# Reading an interface, edit by edit: a minibinder against an HNH endonuclease

The target is a NUMOD4 motif-containing HNH endonuclease from Enterobacter, and the binder is a minibinder of 63 residues.

Target sequence: MRVMPINGYEGLYTVSESGVITSLARLTSDGRNIKERVLKPRAVRGYAHVTLCNENGCKQLSVHRIVASHFLGSCAEGEVVNHIDGDKLNNTVSNLEWCTHSDNNIHALTHGLRVPKSGQDHHRFSAPVIATRLSSGEEYTLCGEKEIRGMGFDYATVRNCVAGKRKRHKGFTFRSG

Starting binder, the first working design: SFIVRMKIELKFSKPPSIEDMEKIFNFMADLYPEYEEVSAKNRPAEDEPDIEILEFHFSKEEN

Backbone model:
């Protein structure tokens, strides 16, 4: 299992592939011993967050973005992190993938089960919503609200379809990916 | 939509340790849970020798 120093916090905090953030043991400037400790994430809007501090200050950062940026490669503009199993607190790297927004979601997302452009041997699994066109059976994998809206769908209606509250929307059915 | 921002400055006669900054930061974040993003910068005061400032920046999106 890999552990990496967190960029900008080298010598202070590390991140593991399992999403564990650790404050490293160290001696403070006033001579006190700080013991190694695992940070306990806080849920902020349903997502796990940690506070990281260095000599320049502090930031509240999402655990899933820390894990993804260190183990899945750099985020392209407009990418967001998807939790493959839907558990927003499961930040193991195998449960994370970058969701891309493509100008042509129909063609790109038909093949959205491809391995992401990460330089690692990591796998990813498809986006959180699968839209099936009723007339053809064609499936589209849609990551996040922008892609759903990019197909011309109403996001709230898609969520109702995924929840089983509605059967179809605009000639499609929808399920969790 | 638009971004709403808030800034708070805390003055210290002695620089806080990284560990103290973490505790203070978490307290401030909890005090204003409606803000989606929060950060703090540690800098010396410009007009006050020996004074350090922990400058908090809060932001949220309003629709």
């Amino acid at each position: 299992m890999r552990v990496m120093p967190i960029n900008g916090y080298e010598g202070l905090y590390t991140v593991s592939e399992s999403g564990v953030i650790t404050s490293l043991a160290r001696l403070t400037s006033d001579g006190r011993n700080i013991k190694e400790r695992v940070l306990k994430p806080r849920a902020v809007r349903g997502y796990a967050h940690v506070t990281l501090c260095n000599e320049n200050g502090c930031k509240q950062l999402s655990v899933h973005r820390i894990v993804a940026s260190h183990f899945l490669g750099s985020c392209a503009e407009g990418e967001v992190v998807n939790h493959i199993d839907g558990d927003k607190l499961n930040n193991t790297v195998s449960n994370l993938e970058w969701c891309t927004h493509s100008d042509n979601n129909i063609h790109a997302l038909t093949h959205g089960l491809r391995v992401p452009k990460s330089g690692q041997d990591h796998h990813r699994f498809s986006a959180p919503v699968i839209a099936t066109r009723l007339s053809s059976g064609e499936e589209y994998t849609l990551c996040g609200e922008k892609e759903i809206r990019g197909m011309g769908f109403d996001y709230a209606t898609v969520r109702n379809c995924v929840a089983g509250k509605r059967k179809r929307h605009k000639g499609f059915t929808f399920r969790s990916g | 939509s638009f971004i709403v921002r808030m800034k708070i400055e805390l003055k210290f006669s002695k620089p806080p340790s990284i560990e103290d900054m973490e505790k203070i930061f978490n307290f401030m974040a909890d005090l204003y849970p409606e803000y989606e993003e929060v950060s703090a910068k540690n800098r010396p005061a410009e007009d006050e020798p020996d004074i350090e400032i922990l400058e908090f920046h809060f932001s949220k999106e309003e629709n």

All structures and effects described here are computed: the complexes are predicted, and each variant is judged on its modelled binding interface, not measured in a laboratory.

## The middle of helix 1

What happens when one aromatic side chain replaces another, in the edit p.Phe25Trp? Phe25 sits on the binder's helix 1, where its ring packs against the target's Thr51, Cys58, Lys59 and Gln60.

Result: The variant is much less likely to bind, by the model, so Phe25 stays in the working design. Trp25 has no reliably predicted position, so its contacts cannot be compared with those of Phe25. Tryptophan is aromatic too but bulkier, and a poor fit in the space that phenylalanine fills is a plausible cause.

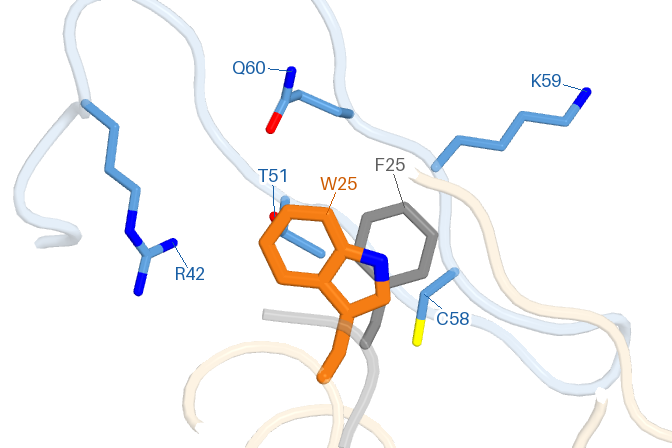
Close-up of p.Phe25Trp, with the old side chain in gray, the new one in orange and the target's Thr51, Cys58, Lys59, Gln60 and Arg42 in blue. Throughout, dashed lines are the polar contacts of just the one model drawn; a bond that most other predictions lack is treated as absent in the text.

## The loops and strand 2

What do p.Lys11Phe and p.Ser17Thr do together? Lys11 lies on the binder's strand 1 and Ser17 in the loop just before helix 1. In the working design, neither has a lasting contact with the target.

Result: Predicted affinity increases, and both edits are carried forward into the working design. Thr17 now packs against the target's Asp30 and hydrogen-bonds to its Arg32, while the binder's Glu22 gains a hydrogen bond to the target's Tyr13. Phe11 still touches nothing on the target. Threonine keeps serine's hydroxyl and adds a methyl group, which probably suits this mixed polar contact, but the two edits are not tested apart.

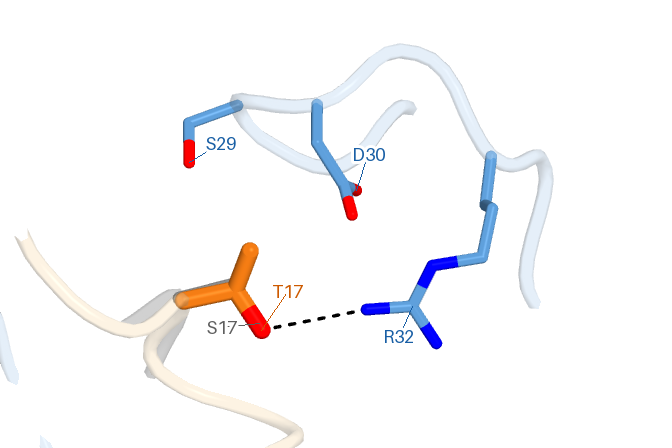
Close-up of p.Ser17Thr, the old binder laid onto the new pose, with the target's Ser29, Asp30 and Arg32.

Does p.Glu46Pro matter, in a binder loop? Glu46 makes no steady contact with the target, so the edit exchanges a charged side chain for a rigid, uncharged one away from the interface.

Result: The edit is predicted to be harmless, with no real change in either direction, and the working design keeps Glu46. Pro46 makes no steady contact either. The likely reason is simply that this side chain takes no part in binding.

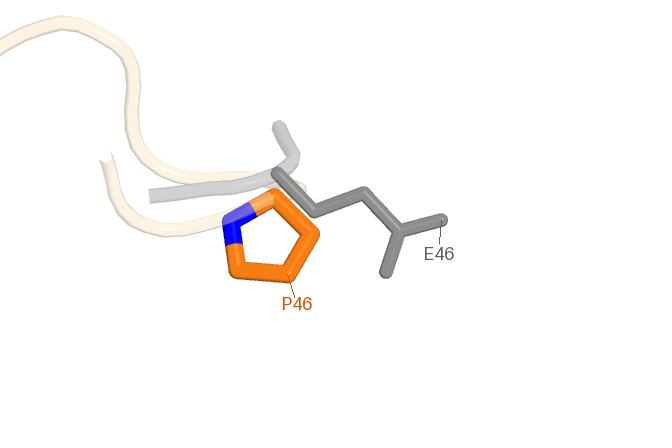
Close-up of p.Glu46Pro, where no target residue is close enough to be drawn.

How does the working design respond to p.Thr17Lys combined with p.Glu36Asp? Thr17 packs against the target's Asp30 and hydrogen-bonds to its Arg32. Glu36, on the binder's strand 2, only grazes the target's Val44 and Arg45.

Result: The pair is predicted to destabilize the complex strongly, and neither edit is kept. Lys17 lies against Arg32 without the hydrogen bond, and Glu19 of the binder shifts its salt bridge from the target's Arg26 to Arg32. Ile18 loses its packing on Leu12 and Glu55. Asp36 does form a salt bridge with Arg45, and there are small packing gains from Met21 and Glu22. Placing a positive lysine beside a positive arginine is a likely source of trouble, though the share of each edit is unknown.

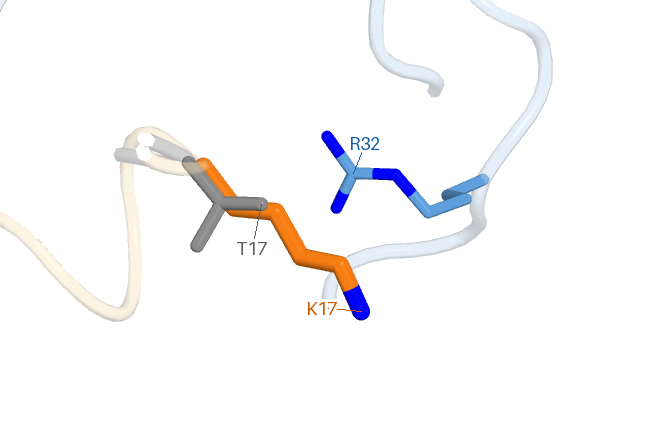
Close-up of p.Thr17Lys, the old binder laid onto the new pose, with the target's Arg32.

## The first turns of helix 1

Is a negative charge at position 19 enough, or does side-chain length count? The edit is p.Glu19Asp. Glu19 forms a salt bridge with the target's Arg26 and packs on Arg26, Thr28 and Ile34.

Result: The edit is expected to reduce affinity by a large margin, so Glu19 remains. Asp19 keeps only the packing on Ile34. Aspartate carries the same charge on a shorter side chain, so it probably falls short of Arg26.

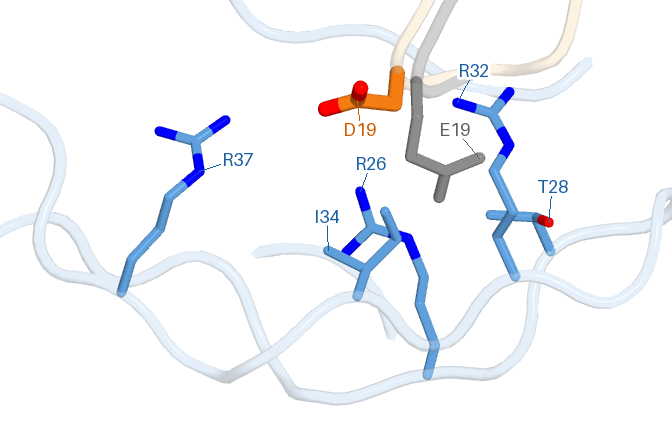
Close-up of p.Glu19Asp, with the target's Arg26, Thr28, Arg32, Ile34 and Arg37.

Can one hydrophobic residue stand in for another in p.Ile18Met? Ile18, at the start of helix 1, packs against four target residues: Leu12, Cys53, Asn54 and Glu55.

Result: Predicted affinity decreases sharply, and the working design keeps Ile18. Met18 packs on Cys53 alone. Nearby, Thr17 loses its packing on the target's Asp30, and Glu19 loses both its salt bridge with Arg26 and its packing on Thr28. Since methionine is also hydrophobic, the difference in shape between its long, flexible chain and the compact, branched isoleucine is the likelier cause.

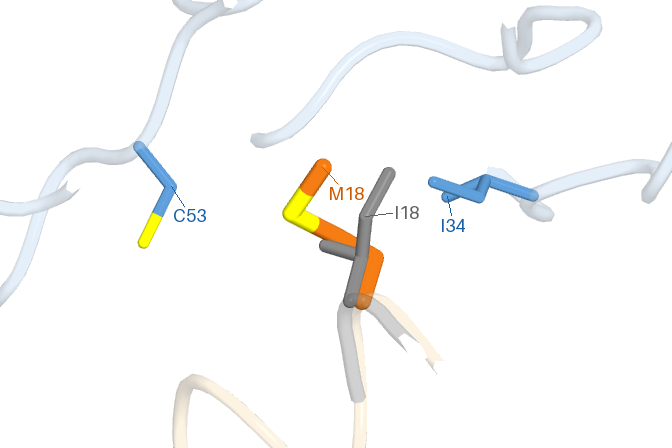
Close-up of p.Ile18Met, the old binder laid onto the new pose, with the target's Ile34 and Cys53.

What follows from p.Glu19Lys and p.Asn42Ser, made together? Glu19 has the Arg26 salt bridge and packing described above. Asn42, on strand 2, uses its side chain to hydrogen-bond to the backbone of the target's Glu55; it also packs on Asn56 and shares a backbone-to-backbone hydrogen bond with it.

Result: The double variant is predicted to be very harmful, and both edits are dropped. Lys19 has no steady contact, and Ser42 merely brushes Asn56 and Gly57. Thr17 loses its contacts with the target's Asp30 and Arg32, and Ile18 its packing on Leu12; new contacts from Glu22, Asn26 and the backbone of Pro33 do not make up for this. Reversing the charge at 19 near the target's arginines is a probable cause, but the loss at 42 may contribute.

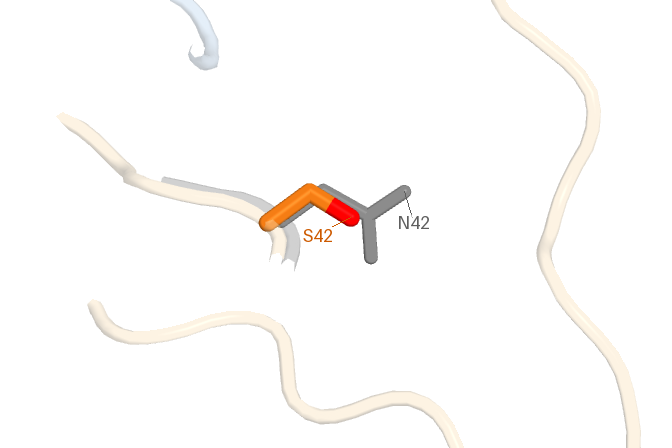
Close-up of p.Asn42Ser, the old binder laid onto the new pose, where no target residue is close enough to be drawn.

What does Glu22 contribute, as probed by p.Glu22Ala? In the working design it hydrogen-bonds to the target's Tyr13, forms a salt bridge with Arg37 and packs on Cys53.

Result: By the model, the variant is far less likely to bind, and Glu22 stays. Ala22 has only slight contact with Thr51, Cys53 and Cys58. Thr17 also loses its contacts with the target's Asp30 and Arg32, although Asn26 gains a hydrogen bond to Arg42 and the backbone of Pro15 gains one to Arg32. Alanine is small and uncharged, so it probably leaves this spot both unfilled and without its polar partners.

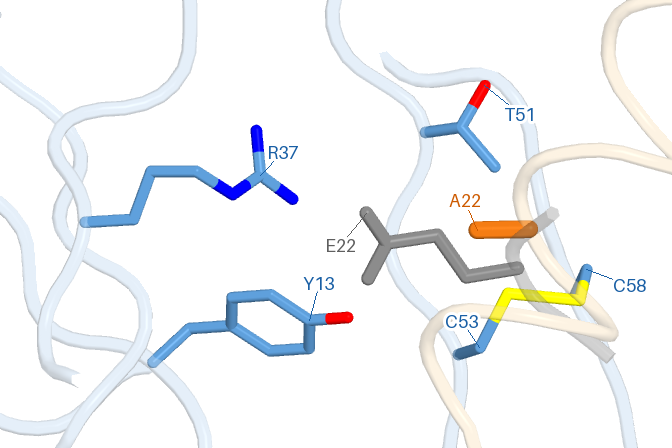
Close-up of p.Glu22Ala, with the target's Tyr13, Arg37, Thr51, Cys53 and Cys58.

How does the helix fare with p.Asp20Gly and p.Glu22Asp at once? Asp20 forms a salt bridge with the target's Arg32 but also sits near the target's Asp30, a like charge. Glu22 holds the contacts with Tyr13, Arg37 and Cys53.

Result: The combination is predicted to destabilize the complex severely, and the working design is unchanged. Neither new residue has a dependable predicted position, so the contacts cannot explain the drop. Glycine removes a charge and aspartate shortens a side chain; either could be to blame.

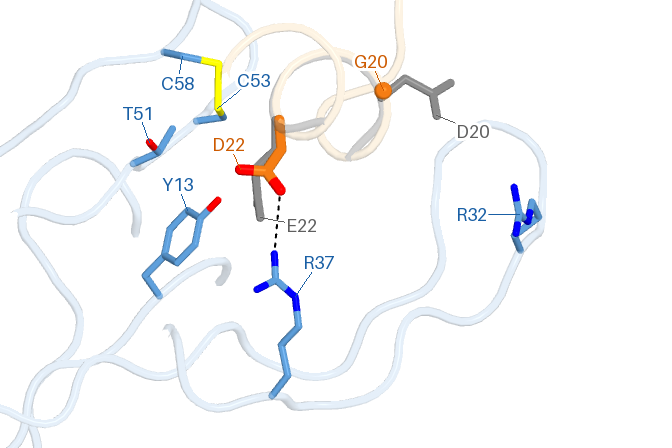
Close-up of p.Asp20Gly and p.Glu22Asp, with the target's Tyr13, Arg32, Arg37, Thr51, Cys53 and Cys58.

## Across the face of helix 1

Can position 22 work with an aromatic ring instead of a charge? This variant joins p.Glu22Phe to p.Glu37His. Glu22 has the polar contacts already described, while Glu37, on strand 2, has no steady contact with the target.

Result: Predicted affinity stays about the same, so neither edit is adopted. Phe22 packs on the target's Leu39, Thr51 and Cys53, and His37 remains without a steady contact. The hydrophobic packing of the ring may offset the lost hydrogen bond and salt bridge.

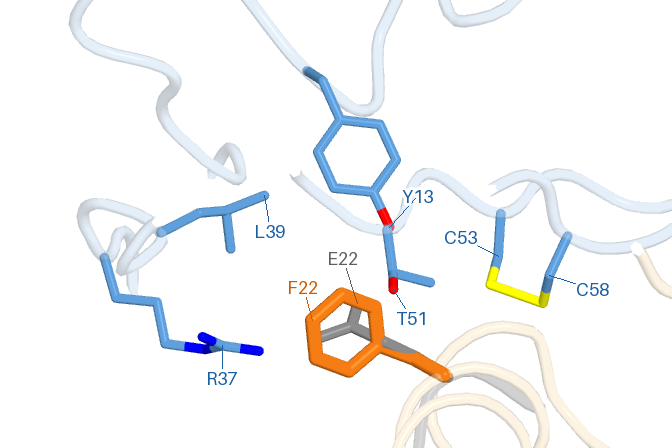
Close-up of p.Glu22Phe, with the target's Tyr13, Arg37, Leu39, Thr51, Cys53 and Cys58.

What do p.Ile18Asn and p.Asp30Glu do to the two ends of the helix? Ile18 packs on the target's Leu12, Cys53, Asn54 and Glu55, and the binder's Asp30 forms a salt bridge with the target's Arg42.

Result: The pair is expected to reduce affinity greatly, and both original residues stay. The model places neither new side chain with confidence. Putting a polar asparagine where a hydrophobic residue packs is a likely problem, but the effect of the longer acid at 30 cannot be separated from it.

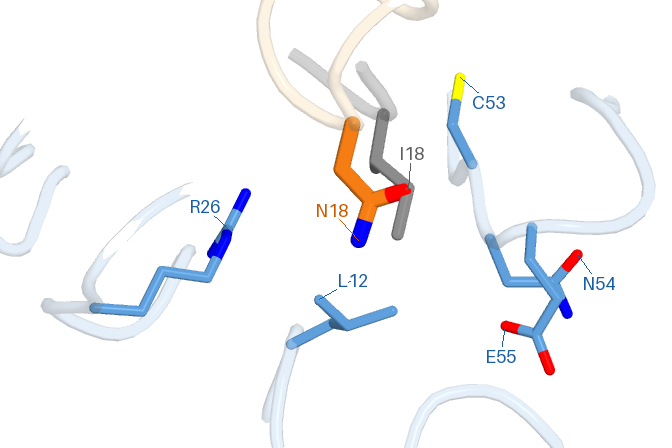
Close-up of p.Ile18Asn, the variant laid onto the earlier design's pose, with the target's Leu12, Arg26, Cys53, Asn54 and Glu55.

Does position 25 accept a smaller, non-aromatic residue? Here p.Phe25Leu comes with p.Glu61Pro. Phe25 packs on the target's Thr51, Cys58, Lys59 and Gln60; Glu61, on strand 3, has no steady contact.

Result: The model predicts serious harm, and the working design keeps Phe25 and Glu61. Leu25 still packs on Thr51 and Cys58 but no longer on Lys59 or Gln60, and Pro61 touches nothing steadily. Thr17 loses its target contacts and Ile18 its packing on Leu12, against modest gains from Met21, Glu22 and Asn26. Leucine's smaller, non-aromatic side chain probably covers too little, although a part played by Pro61 is not excluded.

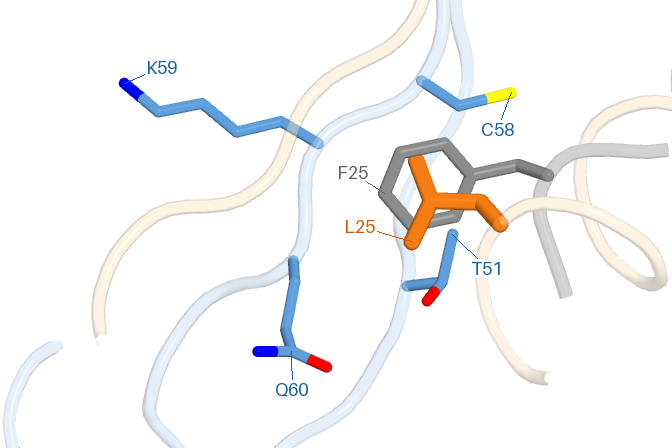
Close-up of p.Phe25Leu, with the target's Thr51, Cys58, Lys59 and Gln60.

## The far end of helix 1 and its surroundings

What does a larger hydrophobic residue do in p.Ala29Leu? Ala29, near the end of helix 1, makes only marginal contact with the target's Arg42 and Gln60.

Result: The edit is predicted to stabilize the complex, and Leu29 joins the working design. It packs properly on Arg42 and Gln60, and the backbone of Asn26 gains a hydrogen bond to Arg42. Val38 gives up its packing on Gln60. Leucine's greater size likely lets it cover a surface that alanine scarcely reaches.

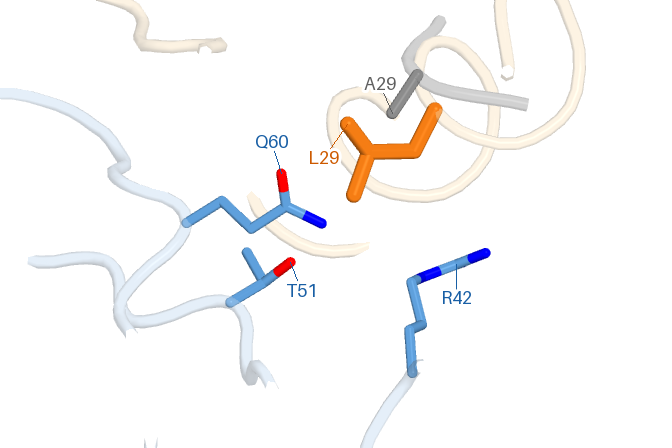
Close-up of p.Ala29Leu, with the target's Arg42, Thr51 and Gln60.

How much does acid length matter at position 20, in p.Asp20Glu? Asp20 forms a salt bridge with the target's Arg32 and lies close to the like charge of its Asp30.

Result: The edit is predicted to be neutral overall, so Asp20 is retained. Glu20 loses the salt bridge but stays near the target's Asp30, Thr17 loses its hydrogen bond to Arg32, and Glu19 no longer packs on Arg26. These losses would suggest a weaker complex, so the contacts do not explain why the prediction holds steady.

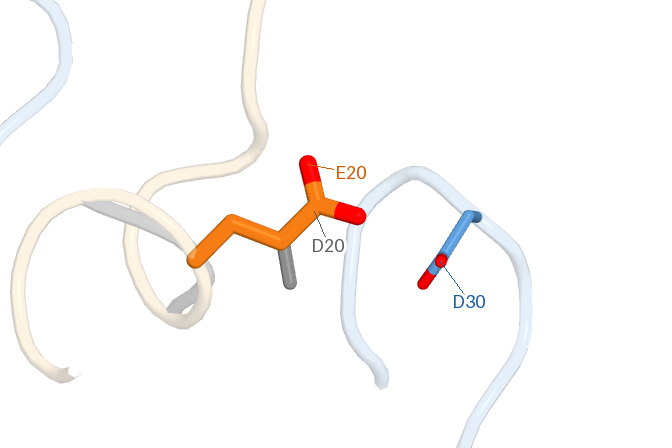
Close-up of p.Asp20Glu, the old binder laid onto the new pose, with the target's Asp30.

Do residues away from the interface matter, as in p.Met28Leu with p.Leu54Phe? Met28 is on helix 1 and Leu54 on strand 3, and neither has a steady contact with the target.

Result: Predicted affinity falls steeply, and both edits are left out. Leu28 makes no steady contact, Phe54 only skims Cys58, and the hydrogen bond from the backbone of Asn26 to Arg42 disappears. That is little to account for so large a drop. A disturbance within the binder itself is possible, but the contacts do not show one.

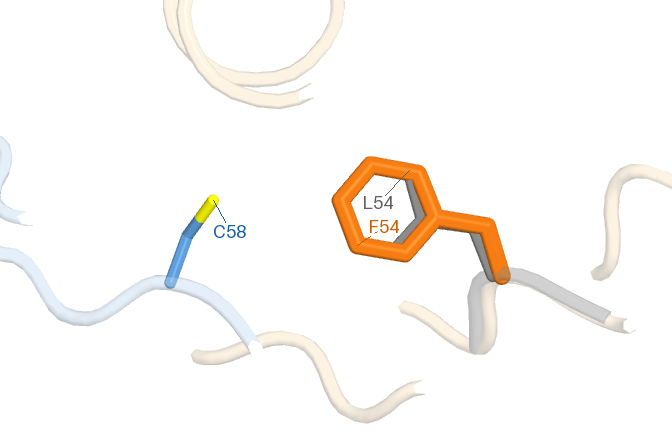
Close-up of p.Leu54Phe, with the target's Cys58.

Is the hydroxyl of the binder's Tyr32 needed? The edit p.Tyr32Phe removes it, in the loop after helix 1, where Tyr32 has no steady contact with the target.

Result: The variant is about as likely to bind as before, by the model, and Tyr32 stays. Phe32 also lacks a steady contact. The one recorded shift is that the binder's Lys23 no longer sits close to the like charge of the target's Arg32. The hydroxyl probably has no role in binding.

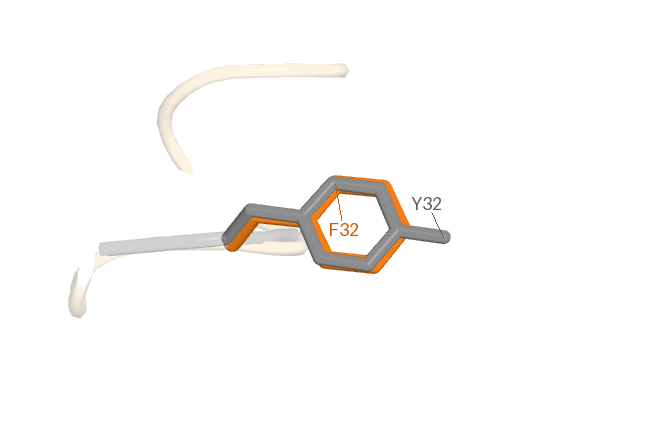
Close-up of p.Tyr32Phe, where no target residue is close enough to be drawn.

## The best design and what the target wants

The overall best is the working design as it now stands, with p.Lys11Phe, p.Ser17Thr and p.Ala29Leu. Its predicted affinity is far higher than that of the starting binder.

Final binder: SFIVRMKIELFFSKPPTIEDMEKIFNFMLDLYPEYEEVSAKNRPAEDEPDIEILEFHFSKEEN

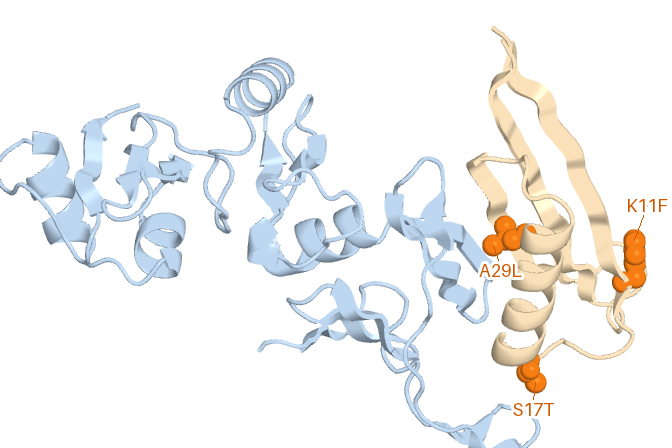
The whole final complex, with the target in pale blue, the binder in pale orange and the side chains that differ from the start as orange spheres.

The predictions favor a binder that reads this surface mainly through helix 1. Position 18 favors isoleucine: methionine alone does badly, and asparagine fails in a pair. Position 25 favors phenylalanine, since tryptophan alone is poor, and leucine is poor alongside a second edit. Position 29 favors leucine over alanine, to cover the target's Arg42 and Gln60.

The target also presents several arginines, which the predictions pair with acids. Position 19 favors glutamate for Arg26; aspartate is too weak a substitute, and lysine does badly in a pair. Position 22 favors a sizeable side chain, either glutamate or, in a paired test, phenylalanine, and not alanine. Position 20 tolerates either acid. The binder's Asp30 pairs with Arg42, but its replacement is never tested alone.

At position 17 threonine looks suitable and lysine risky, though both are seen only in pairs. On strand 2, Ala40 and Asn42 add backbone hydrogen bonds to the target's Cys58 and Asn56, and Glu36 a salt bridge with Arg45; none of these is tested in isolation.

What the predictions advise against is shortening the acid at 19, trimming position 22 to alanine, placing positive charge near the arginines, and assuming that residues without target contacts are free to change. Positions 32 and 46 tolerate their edits, but the paired edit at 28 and 54 is costly for reasons the contacts leave open.